User: The target is the putative catalytic core domain of an NTP pyrophosphohydrolase MazG protein from the Parcubacteria group.

Target sequence: MTLEEFQKFIDEQDAFFRSLGKSASERERVLARTVKLSEELGELCDEVLASQGFQRAGKMETRDQNGLGDEFADVAIVTFLLAKSMNVDIMAALDRKVKKIKEKHNKQLESGSVA

Starting antibody Fv: VH: EVQLVESGGGLVQPGGSLRLSCATSGYIESIHSIHWVRQAPGKGLEWVASIKISSDSTNYNQRFKGRFTISLDKSKRTAYLQMNSLRAEDTAVYYCASEALFALVYWGQGTLVTVSS VL: DIQMTQSPSSLSASVGDRVTITCRASQSLLGFLRIRLHWYQQKPGKAPKVLISYVNRLRSGVPSRFSGSGSGTDFTLTISSLQPEDFATYYCQHYFSRRATFGQGTKVEIK

Structure prediction before any mutation:
């Protein structure tokens, strides 16, 4: 799946949620997605803790029922939905941030090589 | 406000089957998951199963050994609990519930299932 | 699986008494950010109602006489001055990985 296809899916999911027959304001939708992100992140953390033996919750077949990968994906999907509601171009933000990180790393290597 | 309404309870003979429904409404976008919780007469609360709305991922109390199946019809905003091979000890009020930030905040009124000869 | 054990199973107390209910987990409860240990009140013929979430966070509209505390395996619900409307059964509940484990309940009867 390409990033373009993923963004199209996000647009479709956004439209689907808006079509559920509720007259929610944009403010209410931002709050709902903020809560949803917190819930998805918390669930991902639970699954990580369980998979690494930090907390007993019974054995779960992650591949057969709800795979750990699905929990990571849920966090990503809701992050992009929330960004869309906030009118944030998340791909542009990622591009800018990655460039900043790379520049900082290169400067640290240059400084270390002289000392 | 989020509302949950159970239906489908009733009298059934041991070994029989019954399907409970949990109709949901009143949420802005979606709820995180639906849980079934039961309470036998004079007894405490017992968690049965849950289903995550976004993925249909399910979790079960292993005490029921695959006799119970939770499922979801998103178009009807309804979750189901299919109960098979029913026993007298399955007699209980069955609640559906949903969490907000991992606390079970929303509850239905419950539906009574009586398993008796 | 984690088991939650409440003590006492029942109690009888007078209006104005301080009441303490304990909940013990079979293993130390972890939360990546917060421990998901909640307290519920259930009155006869009604569905349960959340009183306290995340060990000690009082839900909106719940009287300040209710409080919660604890960590690790041991958690406590306290009613500082029992009122007639507090006649109910109280449950602790741990939430983890979309599983909700309840204690067996503590019935509080008002003399």

All structures and binding outcomes here come from computation, not from experiment.

With each chain numbered sequentially, what happens in the first trial, light-chain Q27L + L30Y + R98S?

Model: It ranks about level with the starting design, which is kept. In CDR-L1, Leu27 stays at the fringe, while Tyr30 preserves leucine's contacts with target Phe54 and Gln55, including a backbone hydrogen bond to Gln55. In CDR-L3, Ser98 replaces arginine's salt bridge to target Glu43 with a hydrogen bond, so that bridge may be dispensable.

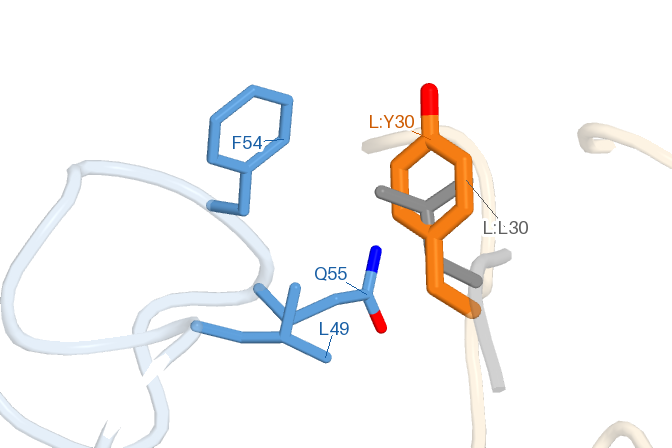
Light-chain L30Y is shown near target Leu49, Phe54 and Gln55, with the old side chain gray, the new one orange and target residues blue. Dashes in these pictures mark polar contacts in a single prediction; the discussion ignores those that don't recur across predictions.

User: What does heavy-chain A100K do?

Model: It is predicted to improve binding and becomes the best design so far. Alanine in this CDR-H3 position only grazes target Glu39, and lysine only grazes Val35 and Glu39, with no salt bridge. The contacts don't explain the gain, though a positive charge may suit this acidic surface from a distance.

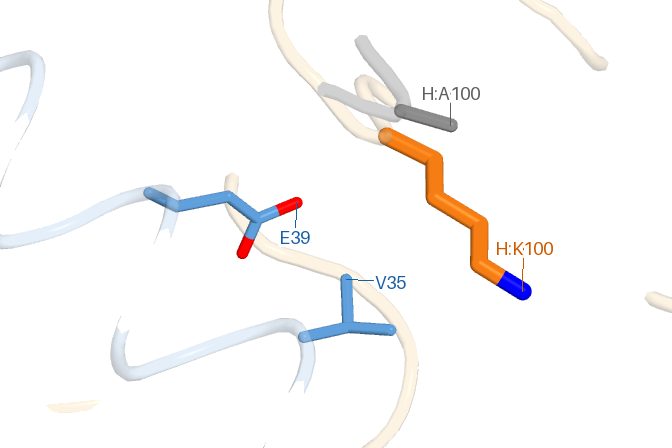
Heavy-chain A100K is shown beside target Val35 and Glu39.

User: Next is heavy-chain H32M + L101R + F102S.

Model: This ranks lower and is dropped. In CDR-H1, Met32 loses histidine's hydrogen bond to target Glu43. In CDR-H3, Arg101 keeps the backbone hydrogen bond to target Glu39 but gives up leucine's contact with Val35. Ser102 lacks the contacts phenylalanine makes with target Glu39, Gly42 and Glu43, and the binder shifts position. Lost packing is a plausible cause, but no single substitution can be blamed.

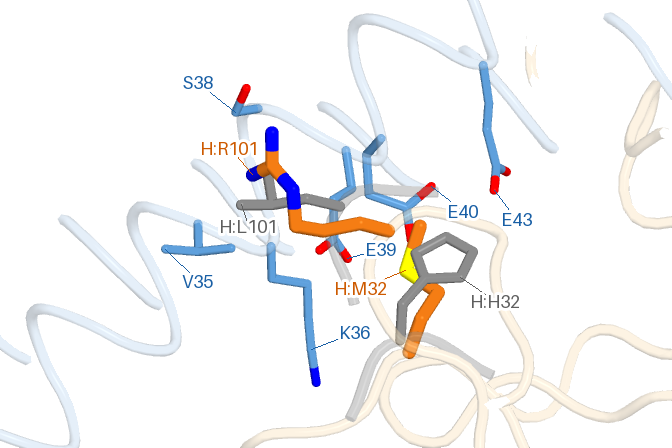
Heavy-chain H32M and L101R are shown with target Val35, Glu39, Glu40 and Glu43.

User: And light-chain L30F?

Model: Predicted binding is essentially unchanged, so leucine stays. Phe30 no longer rests against target Phe54, but keeps the packing and backbone hydrogen bond with Gln55. A bond made by the backbone needs no particular side chain, which may explain why both aromatic residues are tolerated.

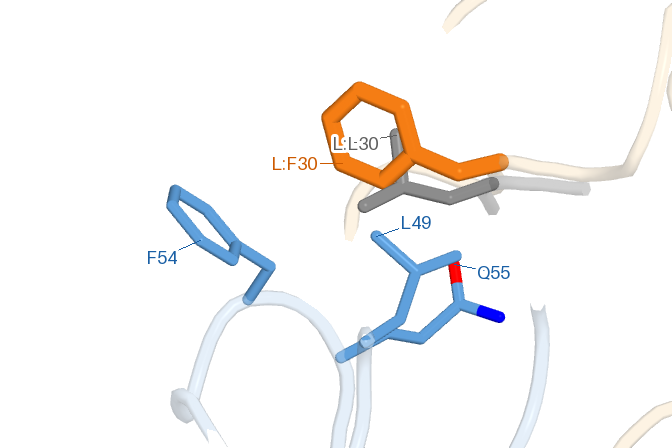
Light-chain L30F is shown near target Leu49, Phe54 and Gln55.

User: How about heavy-chain S55A with light-chain S28G + F96Q?

Model: The combination is predicted to bind worse and is set aside. Heavy-chain position 55 makes no lasting contact either way, and light-chain Gly28 gains a backbone hydrogen bond to target Gln55. In CDR-L3, Phe96 lies across target Asp46, Leu49, Gln55, Arg56 and Ala57, whereas glutamine retains only Asp46 and Gln55. Light-chain Ser97 also loses its hydrogen bond to target Glu47. Removing the broad ring is the likeliest cause.

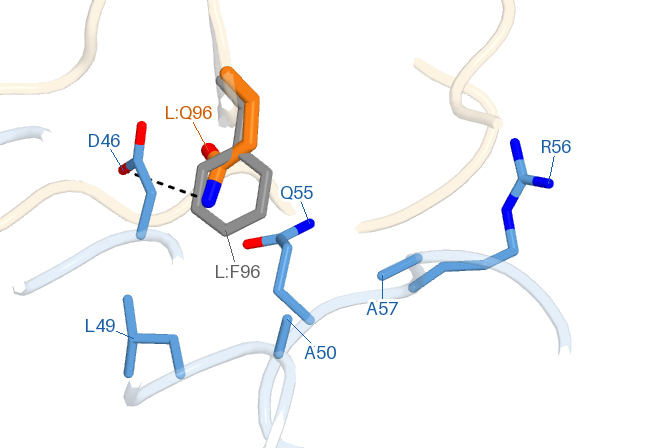
Light-chain F96Q is shown among target Asp46, Leu49, Gln55, Arg56 and Ala57.

User: What comes of light-chain L33G?

Model: It ranks much the same and is not adopted. Neither leucine nor glycine at this CDR-L1 position engages the target. A hydrogen bond appears elsewhere, from heavy-chain Gln62 to the backbone of target Met60, without evident benefit.

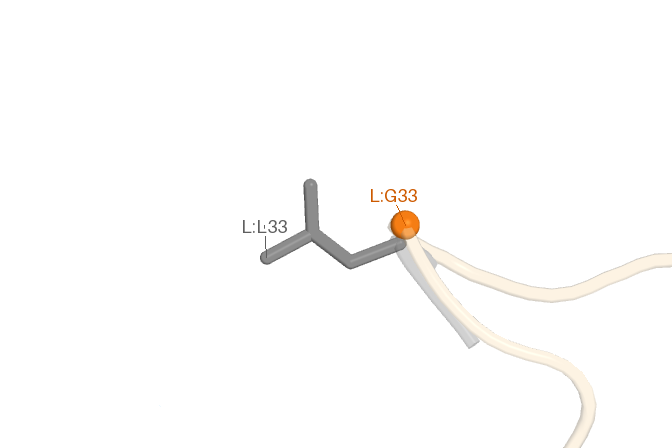
Light-chain L33G is shown with no target residue near enough to draw.

User: What about heavy-chain S54L?

Model: This design is predicted to bind better, making it the best design so far. Serine in this CDR-H2 position only skims target Gln13, Phe17 and Glu40, while leucine settles against Glu40, Asp74 and Val78. It probably fills space between helices, meeting valine and the nonpolar stems of the acidic side chains. Light-chain Gln27 and Ser28 also gain hydrogen bonds to target Gln55, although heavy-chain Glu99 now sits near the like-charged target Glu43.

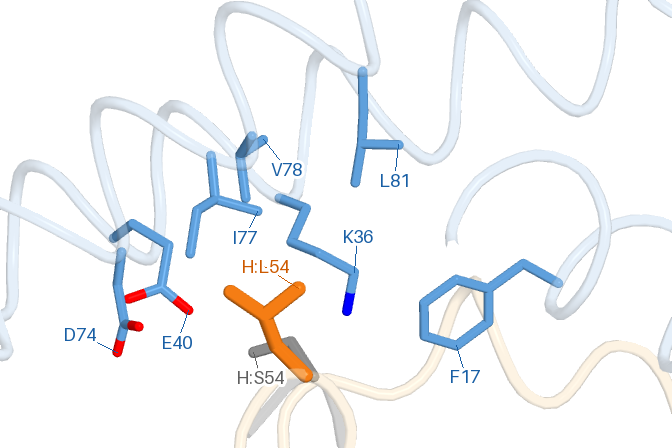
Heavy-chain S54L is shown with target Phe17, Glu40, Asp74 and Val78.

User: And heavy-chain I28L?

Model: The ranking hardly moves, and isoleucine remains. This CDR-H1 isoleucine leans on target Leu20, a contact leucine does not hold. Light-chain Phe96 picks up target Ala50, so the loss may be either minor or offset.

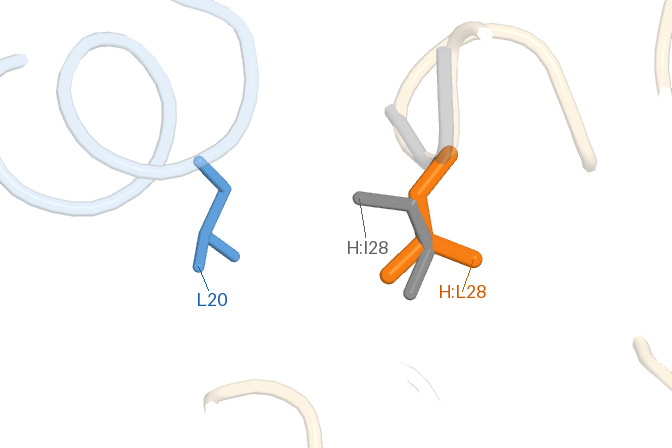
Heavy-chain I28L is shown beside target Leu20.

User: How does heavy-chain S55K + F102R with light-chain F32Y fare?

Model: It ranks far lower and is discarded. Heavy-chain Lys55, replacing a peripheral serine, forms salt bridges with target Asp70 and Asp74, and light-chain Tyr32 adds target Leu41 and Gly42 to phenylalanine's Cys45 contact. However, heavy-chain Arg102 loses phenylalanine's contact with target Gly42, and light-chain Arg36 loses its hydrogen bond to that glycine's backbone. Glycine leaves a flat patch on a helix, which may suit a ring better than a flexible charged chain. The cause is not isolated, but new salt bridges clearly don't guarantee a better prediction.

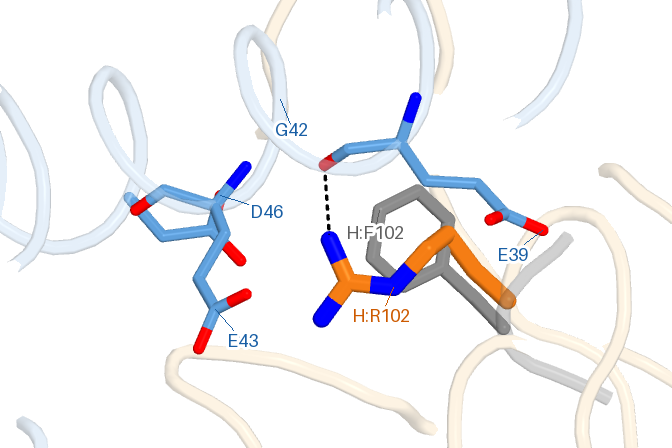
Heavy-chain F102R is shown with target Glu39, Gly42, Glu43 and Asp46.

User: Next comes heavy-chain I53Y with light-chain L29S + F32M.

Model: These substitutions are predicted to impair binding severely, and none is kept. Heavy-chain Tyr53 loses isoleucine's contact with target Phe17. Light-chain Met32 leaves target Cys45 and merely brushes Leu49, while light-chain position 29 stays marginal. Heavy-chain Tyr27 also loses its hydrogen bond to target Arg29. Weaker hydrophobic contact from both chains could account for the drop.

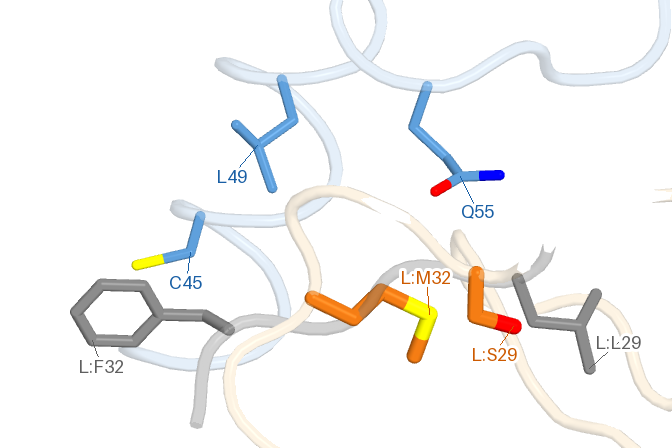
Light-chain F32M and L29S are shown near target Cys45, Leu49 and Gln55.

User: What of heavy-chain K52R with light-chain F32V + R98H?

Model: The result is roughly a tie, leaving the best design so far in place. Heavy-chain Arg52 keeps lysine's salt bridges to target Glu40, Glu71 and Asp74, losing the one to Glu43. Light-chain Val32 still touches target Cys45, suggesting that a ring is optional there. Light-chain His98 stays against target Glu43 and adds hydrogen bonds to it and Glu71. Heavy-chain His32 loses its bond to that same Glu43, while light-chain Tyr95 gains one.

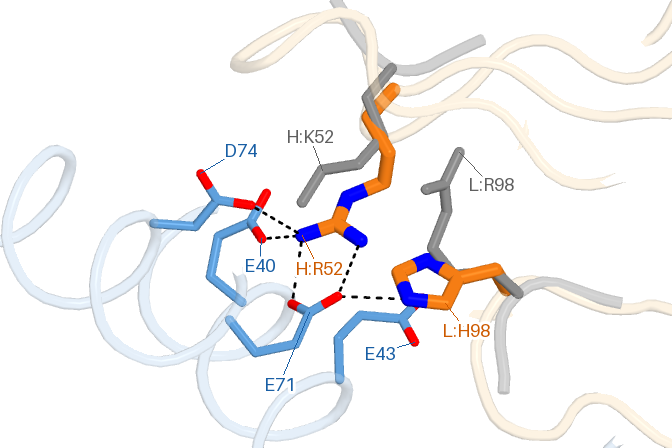
Heavy-chain K52R and light-chain R98H are shown with target Glu40, Glu43, Glu71 and Asp74.

User: And light-chain F96Y?

Model: No real change in binding is predicted, so phenylalanine stays. Tyrosine still covers target Asp46, Gln55 and Ala57, trading the Leu49 contact for a hydrogen bond to the Asp46 backbone. Either aromatic ring seems to serve.

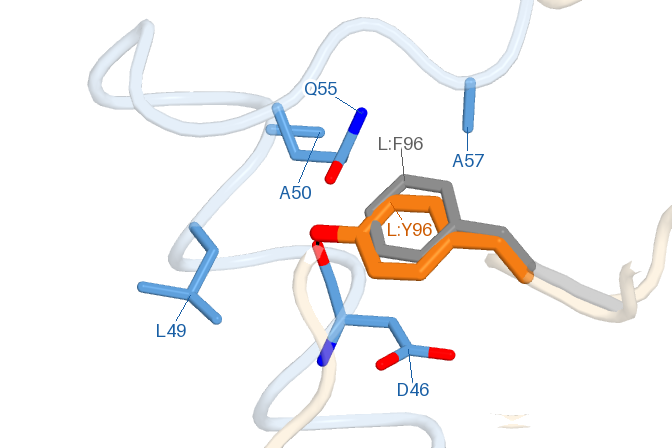
Light-chain F96Y is shown among target Asp46, Leu49, Gln55 and Ala57.

User: What happens with heavy-chain L54Y + S55R + D56Y?

Model: Binding is predicted to be worse, and this CDR-H2 variant is dropped. Tyr54 keeps target Val78 but exchanges leucine's Glu40 and Asp74 contacts for Phe17, Lys36 and Leu81. Arg55 forms a salt bridge with target Asp74, and position 56 stays out of contact. Heavy-chain Glu29 loses its backbone hydrogen bond to target Lys36. Tyrosine may be too bulky for leucine's niche, though the other substitutions could contribute.

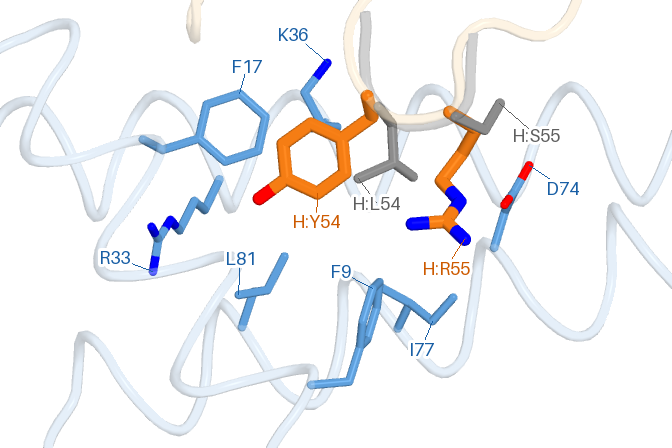
Heavy-chain L54Y and S55R are shown with target Phe17, Lys36, Asp74 and Leu81.

User: How about light-chain R99E?

Model: It ranks about equally and is not carried forward. Arginine only skirts target Ala57 and Lys59, while glutamate hydrogen-bonds to the Gly58 backbone. Charge seems to matter little at this edge of CDR-L3.

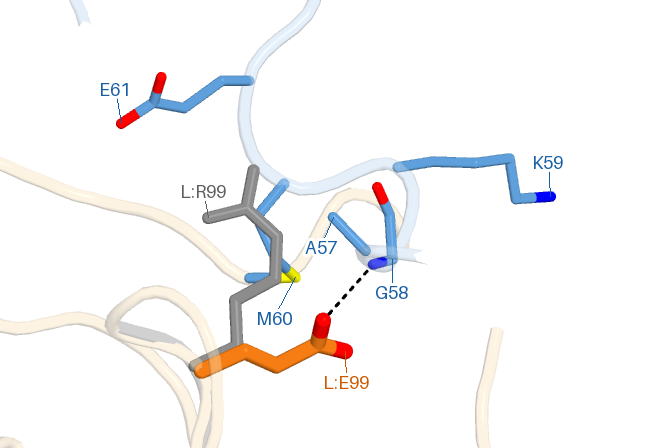
Light-chain R99E is shown beside target Ala57, Gly58 and Lys59.

User: What does heavy-chain Y27I + I31V with light-chain F96T do?

Model: This set ranks lower and is left behind. Heavy-chain Tyr27 spans target Gly21, Ala24, Arg29 and Ala32 and hydrogen-bonds to Arg29, whereas isoleucine reaches only Ala24 and Glu28. Heavy-chain Val31 preserves the backbone hydrogen bond to target Lys36. Light-chain Thr96 swaps the ring's broad packing for a hydrogen bond to target Asp46, and light-chain Ser97 again loses target Glu47. Removing either ring could explain the decline.

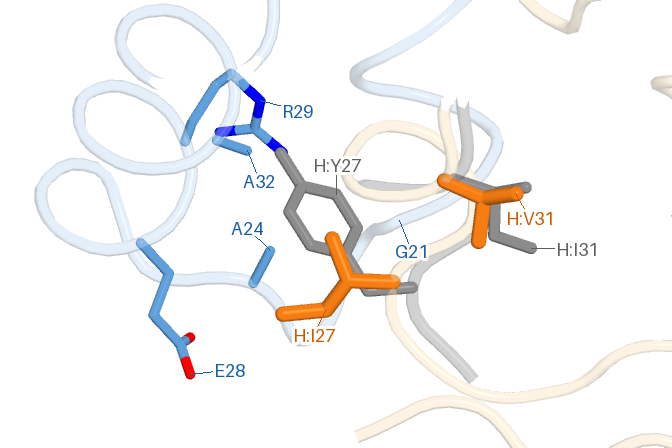
Heavy-chain Y27I and I31V are shown with target Gly21, Ala24, Glu28, Arg29 and Ala32.

User: And heavy-chain Y27F + E99S with light-chain L30R?

Model: Together they are predicted to improve binding, giving a new best design so far. Heavy-chain Phe27 loses tyrosine's Arg29 hydrogen bond and Gly21 contact, but lies against target Ala24, Glu28, Arg29 and Ala32. Heavy-chain Ser99 makes no lasting contact, yet removes a negative charge beside target Glu43. Light-chain Arg30 keeps leucine's contacts with target Phe54 and Gln55. Relief of charge repulsion is a plausible explanation, but none of these substitutions is tested alone.

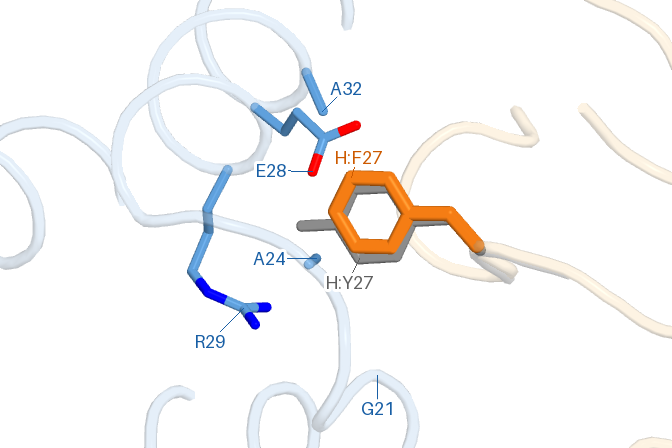
Heavy-chain Y27F is shown with target Gly21, Ala24, Glu28, Arg29 and Ala32.

User: Which design is best overall, and what does this target want from a binder?

Model: The best carries heavy-chain Y27F + S54L + E99S + A100K and light-chain L30R. It ranks far higher than the start, with a confidently predicted interface.

Final design: VH: EVQLVESGGGLVQPGGSLRLSCATSGFIESIHSIHWVRQAPGKGLEWVASIKILSDSTNYNQRFKGRFTISLDKSKRTAYLQMNSLRAEDTAVYYCASSKLFALVYWGQGTLVTVSS VL: DIQMTQSPSSLSASVGDRVTITCRASQSLRGFLRIRLHWYQQKPGKAPKVLISYVNRLRSGVPSRFSGSGSGTDFTLTISSLQPEDFATYYCQHYFSRRATFGQGTKVEIK

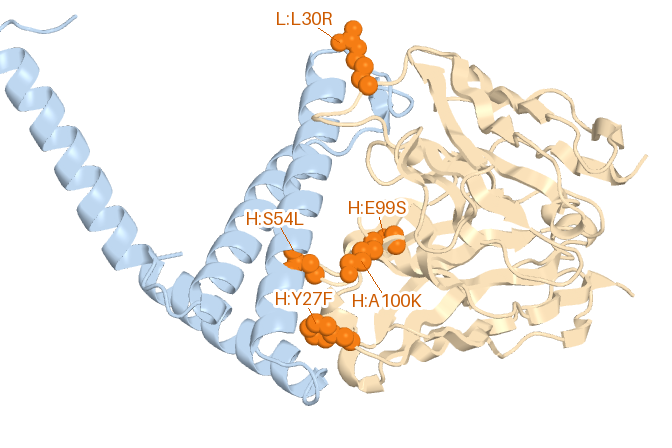
The whole final complex is shown with the target pale blue, the binder pale orange and side chains that differ from the start as orange spheres.

The predictions favor positive and polar groups facing the target's acidic helices. Heavy-chain Lys52 pairs with target Glu40, Glu43, Glu71 and Asp74, heavy-chain His32 bonds to Glu43, and light-chain Arg36 pairs with Asp46. Nearby, the heavy chain does well with lysine at 100 and, less certainly, a neutral residue at 99. Where the target is basic, at Arg29 and Arg33, heavy-chain Glu29 supplies the opposite charge.

They also favor well-fitted hydrophobic side chains: heavy-chain Leu54 against target Val78, heavy-chain Phe102 over Gly42, and aromatic rings at heavy-chain 27 and light-chain 96. Light-chain 32 can be phenylalanine or valine against target Cys45, and light-chain 30 accepts varied side chains while its backbone holds target Gln55.

The changes to avoid, all inferred from combined substitutions, are replacing those rings at heavy-chain 27 and 102 or light-chain 96 with nonaromatic residues, putting tyrosine at heavy-chain 53 or 54, and giving up close packing in exchange for extra salt bridges.